# Substitutions in a nanobody designed against an ArsR family regulator

Target, an ArsR family transcriptional regulator from Faecalicoccus (possibly a single domain): MSKVDNSLQEACKKRIEDLRKDFLSLRTVFLALGDETRQLILLTLLEQEPKELRVNELAQHTYLSRPDVSHHLQILKNAGLLELRKEGTKNYYSIKKETMIFYQMKEMFSKIECTIRDKQNQDQ

Starting nanobody: QVQLVESGGGLVQAGGSLRLSCAASGFTLGINQVWWYRQAPGKEREWVAAIHMETGATWYADSVKGRFTISRDNAKNTVYLQMNSLKPEDTAVYYCNVYAQDEDGNYGHYWGQGTQVTVSA

Computed backbone of the complex, before any changes:
């Protein structure tokens, strides 16, 4: 009883420290994803996979100006969510195929869920 | 100019250990995250481990959890992958990838040349 409770409390404390690091590490990603326009751009890119899109194609899909789309693409790219492939003067954007960011977010959310579940089981 | 150099690969028996290094240079603000990937012959490249250089946060693929440890030395702009209890299925070319801002202020993803790891039965 007390040994199990103490083991859960130590596991929870370590998990909270890991979560603090996760939030700090993924701050730029959450800021990039926390915008309706950037969410629409990501959804458009996902919907069009495996086709890579140029700025003017994204502007057509999103009904935004080219400068607005370019601005949002830079934010998403700087957060590590997009890949840019240059072909001469043409710029092609896609979801970064090898990104670990969504896996990192999934792991973080799993830690949150486990922490909540463990605290609910701890006393009663 | 942004450059990455992996080292430490080689031939090792199953159950053995290797330590890989990824040294980076040419960055103005340093490195945000470093990822290790691997690619076996005829297979797609797969993610192995990651570390955030500022916070020390680490992540591992399920296939390597408990066997591999990623660590950093910020003073040297170097990341290490300690690989223990190696299996033949760990045989691959191992690549590091960094997300970093270069001397001109541009963010980008940079790859090294890779280092071969071969694990014999």
């Amino acid at each position: 009883m007390s040994k199990v409770d103490n083991s859960l409390q130590e596991a929870c404390k370590k998990r909270i420290e890991d979560l603090r690091k996760d939030f700090l590490s993924l701050r730029t990603v959450f800021l990039a994803l926390g915008d309706e326009t950037r969410q629409l751009i990501l959804l458009t890119l996902l919907e069009q996979e495996p086709k890579e899109l140029r700025v003017n194609e994204l502007a057509q899909h999103t009904y935004l100006s080219r400068p607005d789309v370019s601005h949002h693409l830079q934010i998403l790219k700087n957060a590590g969510l997009l890949e840019l492939r240059k072909e001469g003067t043409k710029n092609y954007y896609s979801i970064k195929k090898e990104t670990m960011i969504f896996y990192q977010m999934k792991e973080m959310f799993s830690k949150i869920e486990c922490t909540i579940r463990d605290k609910q089981n701890q006393d009663q | 100019q942004v450059q990455l150099v992996e080292s430490g690969g080689g031939l090792v028996q199953a159950g053995g250990s290797l330590r890989l290094s990824c040294a980076a240079s040419g960055f103005t603000l340093g490195i945000n995250q470093v990822w290790w990937y691997r690619q076996a012959p005829g297979k797609e490249r797969e993610w192995v481990a990651a570390i955030h250089m500022e916070t020390g946060a680490t992540w591992y693929a399920d296939s390597v959890k408990g066997r591999f440890t990623i660590s950093r030395d910020n003073a040297k702009n170097t990341v290490y992958l300690q690989m223990n209890s190696l299996k033949p299925e760990d045989t691959a070319v191992y690549y590091c990838n960094v997300y970093a801002q270069d001397e001109d202020g541009n963010y980008g993803h940079y790859w090294g040349q890779g280092t071969q790891v071969t694990v014999s039965a």

The site includes the target's helical residues Lys21, Leu24 and Ser25, a second helical patch at Lys77 and Asn78 followed by Gly80, and a stretch from Lys96 to Gln104. The nanobody meets the first patch with CDR2, the second with CDR3, and the last with all its CDRs and the framework.

Every structure and outcome here comes from a computer model, and none has been tested experimentally. Numbering is sequential along each chain, not by an antibody scheme. All substitutions are in the nanobody, and each mutant is built on and compared with the incumbent, the best design so far.

## 1. His52, Tyr99 and Tyr107

Tyrosine in place of His52 (CDR2), with glutamine in place of Tyr99 and serine in place of Tyr107 (both CDR3), is predicted to be deleterious. In the incumbent, His52 rests on target Ser25, and both tyrosines lie against target Asn78. The mutant has no reliable pose, perhaps because small or flexible polar groups cover Asn78 less well than rings. The starting design stays.

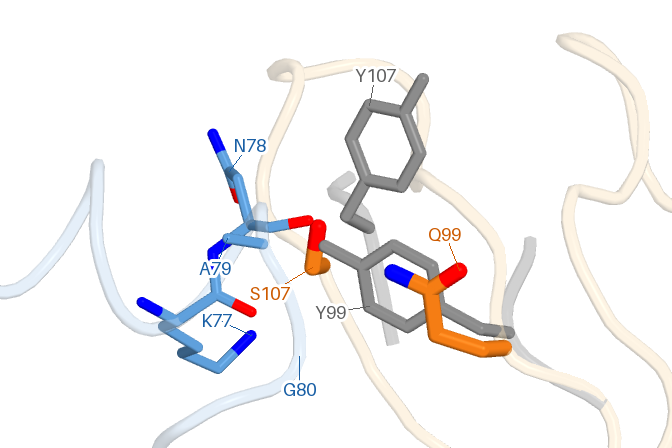
Glutamine in place of Tyr99 and serine in place of Tyr107, overlaid on the incumbent's pose by target Lys77 to Gly80, with old side chains gray, new ones orange and target residues blue. Here and below, any dashes link polar atoms that lie close in one sampled model; the text follows the consensus of the predictions, so the two can differ.

## 2. His52, Gly56 and Tyr107

Tyrosine in place of His52, histidine in place of Gly56 (CDR2) and leucine in place of Tyr107 are together expected to reduce affinity. Gly56 only grazes target Lys21, while Tyr107 hydrogen-bonds through its backbone to target Lys77. Leucine could offer that same backbone, yet the placement becomes uncertain. Lost ring packing or added bulk in CDR2 may be responsible.

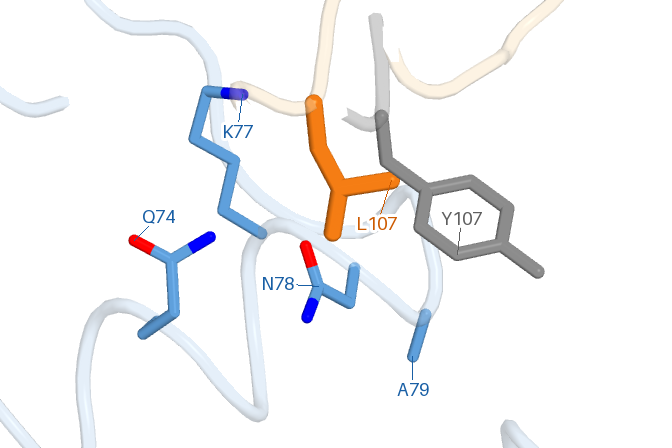
Leucine in place of Tyr107, overlaid on the incumbent's pose by target Lys77 and Asn78.

## 3. Tyr99, Gly105 and Asn106

Three CDR3 substitutions, leucine in place of Tyr99, threonine in place of Gly105 and aspartate in place of Asn106, are predicted to be beneficial. Leu99 gives up the tyrosine's hydrogen bonds to the target backbone at Lys77 and Asn78, and only brushes target Asn78 and Gly80. Neither Gly105 nor Asn106 has a steady contact, and Thr105 adds none, but Asp106 hydrogen-bonds to target Gln74. A carboxylate plausibly suits this spot near target Lys77, though its share of the gain is not isolated. This mutant becomes the incumbent.

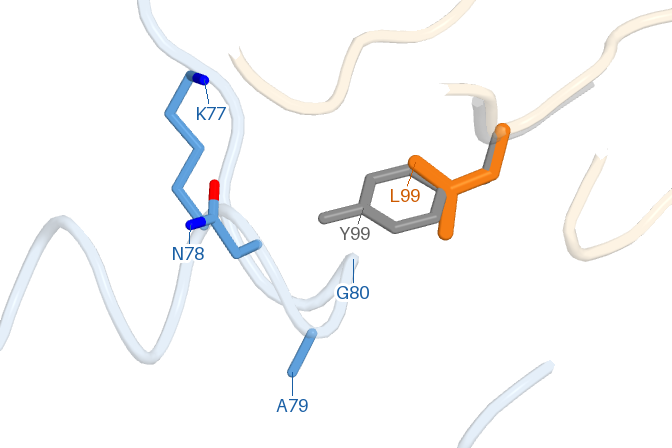
Leucine in place of Tyr99, beside target Lys77, Asn78 and Gly80.

## 4. Thr55, Ala57 and Asp106

With valine in place of Thr55 and proline in place of Ala57 (both CDR2), plus asparagine in place of Asp106, the mutant is predicted to destabilize the complex severely. Thr55 sits against target Lys21, Leu24 and Ser25 and hydrogen-bonds to the serine, while Ala57 leans on Lys21. Valine lacks the hydroxyl, proline restricts the backbone, and asparagine removes the charge by target Gln74. No dependable pose remains to distinguish these effects.

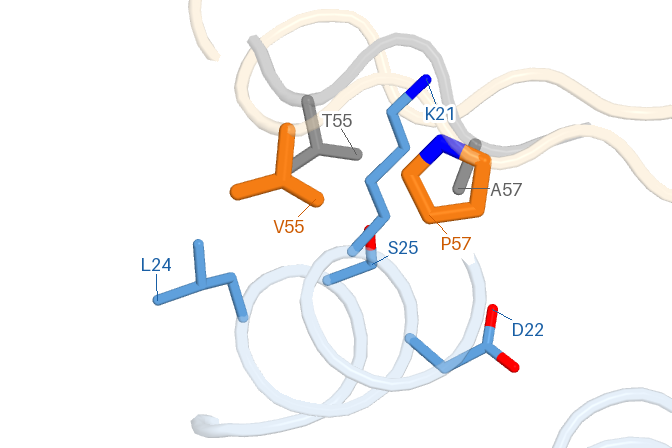
Valine in place of Thr55 and proline in place of Ala57, overlaid on the incumbent's pose by target Lys21, Leu24 and Ser25.

## 5. Trp35, Thr55 and Ala57

Tyrosine in place of Trp35 (CDR1), alanine in place of Thr55 and valine in place of Ala57 are predicted to be strongly deleterious. The model cannot place this mutant with confidence. Alanine cannot keep the bond to target Ser25, and valine may crowd target Lys21. Trp35 only skims target Gln104 in the incumbent, so its contacts explain little.

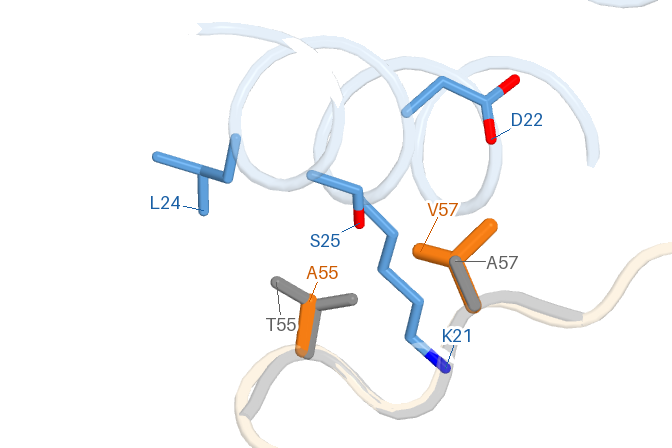
Alanine in place of Thr55 and valine in place of Ala57, overlaid on the incumbent's pose by target Lys21, Leu24 and Ser25.

## 6. Trp35, Thr55 and Trp59

Phenylalanine in place of Trp35, tryptophan in place of Thr55 and leucine in place of Trp59 (CDR2) are expected to reduce affinity sharply. The pose is unresolved. An indole may be too large for threonine's place against the target helix, and leucine offers less surface than Trp59 to target Ser25 and Gln104.

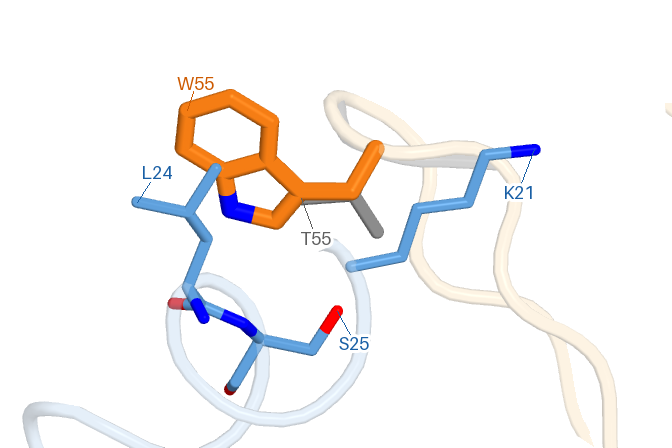
Tryptophan in place of Thr55, overlaid on the incumbent's pose by target Lys21, Leu24 and Ser25.

## 7. Trp35, Gly56 and Tyr107

Aspartate in place of Trp35, serine in place of Gly56 and arginine in place of Tyr107 are predicted to destabilize the complex greatly. No trustworthy pose emerges. Arginine replaces the ring on target Asn78 with a positive charge close to target Lys77, and aspartate puts a charge where a large hydrophobic group sits. Either could be costly.

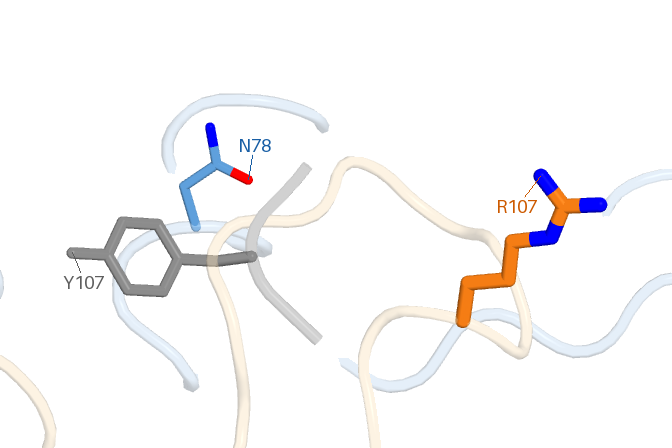
Arginine in place of Tyr107, overlaid on the incumbent's pose by target Asn78.

## 8. Thr55, Leu99 and His109

The combination of aspartate in place of Thr55, isoleucine in place of Leu99 and valine in place of His109 (CDR3) is predicted to be highly deleterious. Its placement is uncertain. Aspartate may fit poorly against hydrophobic target Leu24, and valine drops the ring resting on target Lys96. Leu99's contacts are too faint to explain much.

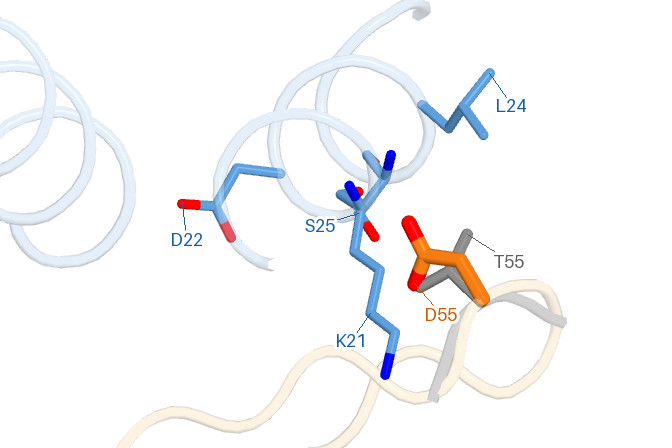
Aspartate in place of Thr55, overlaid on the incumbent's pose by target Lys21, Leu24 and Ser25.

## 9. Gln33, Asp106 and Tyr107

Glycine in place of Gln33 (CDR1), isoleucine in place of Asp106 and lysine in place of Tyr107 are expected to reduce affinity drastically. The side chains that hydrogen-bond to target Gln104 and Gln74 both go, as does the ring on target Asn78. These combined losses may be why the model finds no convincing pose.

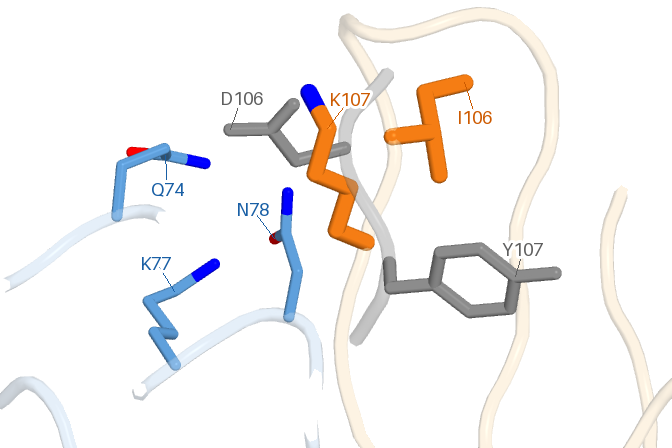
Isoleucine in place of Asp106 and lysine in place of Tyr107, overlaid on the incumbent's pose by target Gln74, Lys77 and Asn78.

## 10. Gly108 and His109

Asparagine in place of Gly108 and tryptophan in place of His109, both in CDR3, are predicted to stabilize the complex greatly. Gly108 has no steady contact, whereas Asn108 hydrogen-bonds to target Lys77. Trp109 keeps histidine's packing on target Lys96, extends onto target Gly80 and hydrogen-bonds to its backbone. An indole suits such a spot, offering a broad face and an NH donor.

Elsewhere, nanobody Trp35 gains packing on target Thr99 and Ile101, and nanobody Asn97 bonds to target Lys96, suggesting a closer overall fit. Both substitutions pass into the new incumbent.

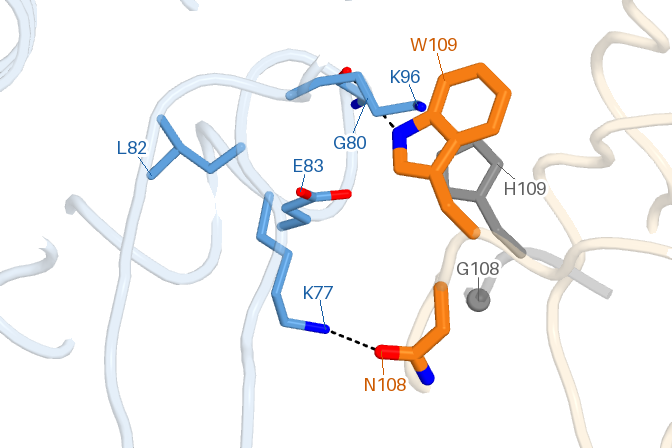
Asparagine in place of Gly108 and tryptophan in place of His109, with target Lys77, Gly80 and Lys96.

## 11. Gly56 and Trp109

Aspartate in place of Gly56 and aspartate in place of Trp109 are expected to reduce affinity. Asp56 loses glycine's faint touch on target Lys21. Asp109 forms a salt bridge with target Lys96 but gives up the indole's packing and its bond to target Gly80. The Asn97 bond and some Trp35 and Arg45 packing also go, despite new contacts from nanobody Ala50 and Lys65. A charge pair seems a poor exchange for the ring.

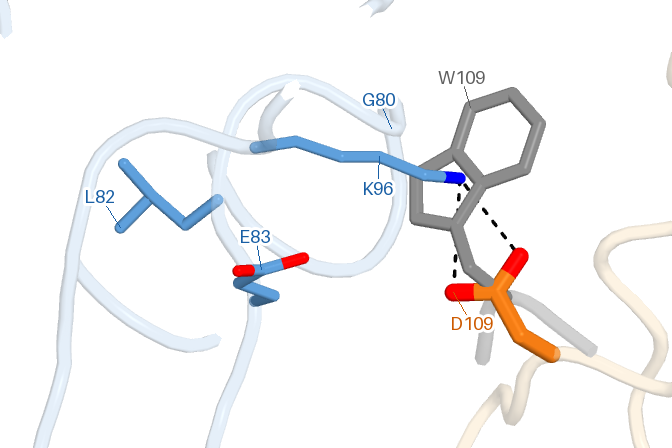
Aspartate in place of Trp109, with target Gly80, Glu83 and Lys96.

## 12. Thr28, Thr55 and Glu103

Isoleucine in place of Thr28 (CDR1), serine in place of Thr55 and aspartate in place of Glu103 (CDR3) are expected to enhance affinity. Ser55 preserves the hydrogen bond to target Ser25, and its packing shifts from target Leu24 and Ser25 to Lys21 and Leu24. Nanobody Thr105 gains a backbone bond to target Gln74. Positions 28 and 103 have no steady contact before or after, so the source of the gain is unclear. All three are carried forward.

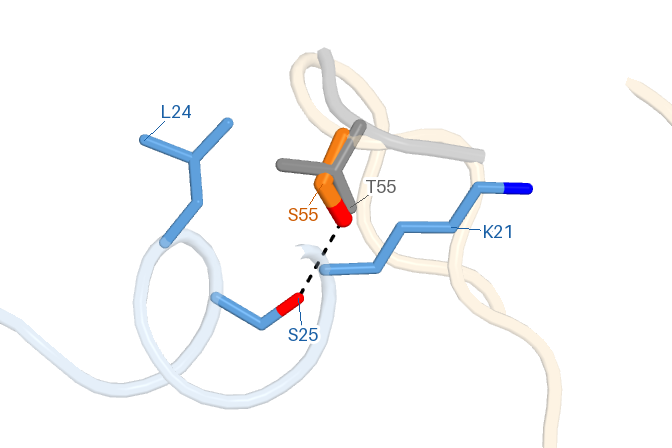
Serine in place of Thr55, beside target Lys21, Leu24 and Ser25.

## 13. Asn97, Leu99 and Asn108

In CDR3, aspartate in place of Asn97, valine in place of Leu99 and arginine in place of Asn108 are predicted to be severely deleterious. The incumbent's asparagines bond to target Lys96 and Lys77, and Leu99 lies on target Gly80. The mutant lacks a reliable pose. Arginine may repel Lys77, and valine may fall short of Gly80.

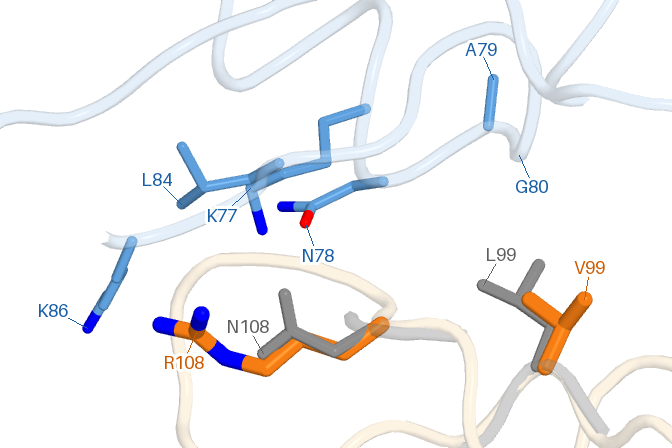
Valine in place of Leu99 and arginine in place of Asn108, overlaid on the incumbent's pose by target Lys77 to Gly80.

## 14. Gln33 and Asp106

Isoleucine in place of Gln33, together with asparagine in place of Asp106, is predicted to destabilize the complex. Ile33 cannot hydrogen-bond to target Gln104 and hardly reaches it. Asn106 still bonds to target Gln74, but aspartate's salt bridge with target Lys77 becomes an ordinary hydrogen bond. Nanobody Ser55 also switches its bond from target Ser25 to the backbone of Lys21. The weakened polar pairings probably account for the decline.

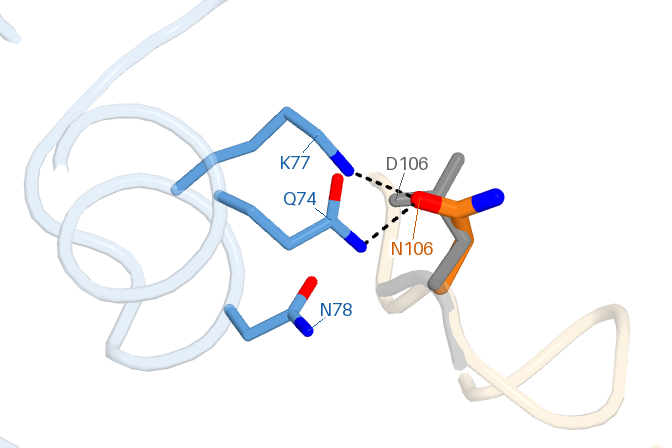
Asparagine in place of Asp106, with target Gln74 and Lys77.

## 15. His52, Ser55 and Tyr107

Lysine in place of His52, threonine in place of Ser55 and leucine in place of Tyr107 are expected to reduce affinity steeply. The model settles on no clear pose. Threonine is accommodated in earlier incumbents, so suspicion falls more on losing the rings against target Ser25 and Asn78.

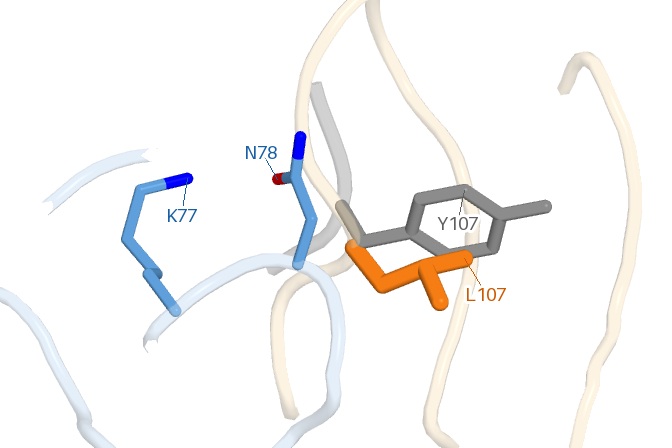
Leucine in place of Tyr107, overlaid on the incumbent's pose by target Lys77 and Asn78.

## 16. Ser55 and Tyr107

Proline in place of Ser55 and phenylalanine in place of Tyr107 are predicted to be deleterious. Phe107 keeps tyrosine's backbone bonds to target Lys77 and Asn78 and its packing on Asn78. Pro55 rests on target Lys21, Leu24 and Ser25 but cannot hydrogen-bond to the serine. Nanobody His52 gains bonds to the backbone of target Ser25 and to Gln104, while Gln33 loses its own to Gln104. The cost may therefore lie around CDR2, although the pose survives without a hydroxyl at 55.

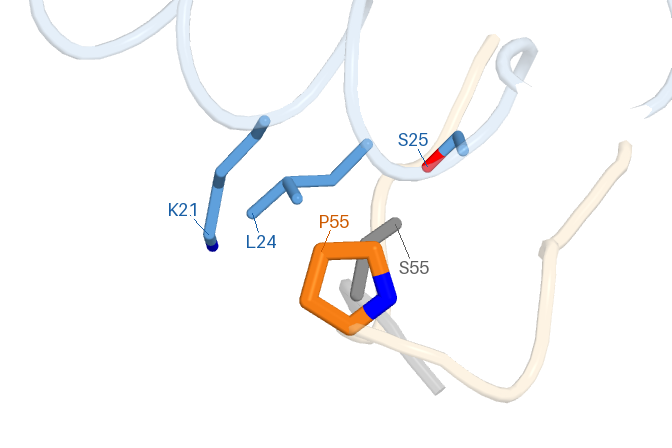
Proline in place of Ser55, beside target Lys21, Leu24 and Ser25.

## The final design

Mutant 12 is the best overall. It carries Ile28, Ser55, Leu99, Asp103, Thr105, Asp106, Asn108 and Trp109, has a confidently modelled interface, and is expected to enhance affinity greatly over the starting design.

Final nanobody: QVQLVESGGGLVQAGGSLRLSCAASGFILGINQVWWYRQAPGKEREWVAAIHMESGATWYADSVKGRFTISRDNAKNTVYLQMNSLKPEDTAVYYCNVLAQDDDTDYNWYWGQGTQVTVSA

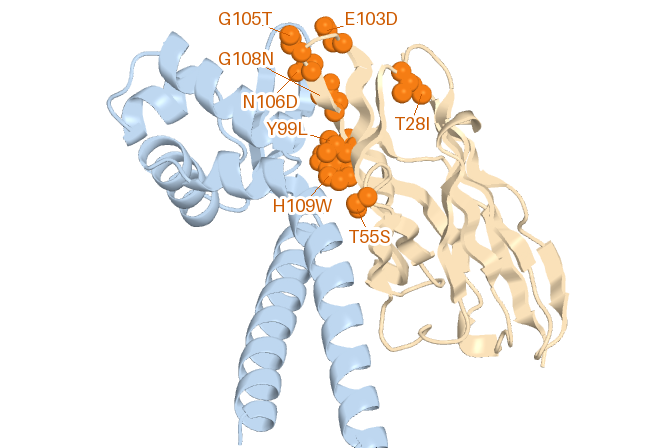
The final complex, with the target pale blue, the nanobody pale orange and side chains that differ from the start as orange spheres.

## What this target wants from a binder

Because substitutions come in groups, these preferences are inferences. In CDR3, the predictions favor tryptophan at 109 across target Gly80 and Lys96, and hydrogen-bond acceptors for the target's lysines: Asp106 and Asn108 at Lys77, and Asn97 at Lys96. They favor an aromatic ring at 107 against target Asn78, and they accommodate leucine at 99 beside target Gly80.

In CDR2, they favor a small hydroxyl side chain at 55 for target Ser25, with His52, Gly56 and Ala57 retained. Gln33 and Trp59 meet target Gln104, and Trp35 covers target Thr99 to Ile101. The framework contacts, never varied, put Tyr37 and Arg45 on target Glu98 and Trp47 on target Met100 and Tyr103.

The predictions disfavor mutants that put positive charge near target Lys77, bulk or charge at 55, or a nonaromatic residue at 107, and those that give up Gln33 or the tryptophans at 35, 59 and 109.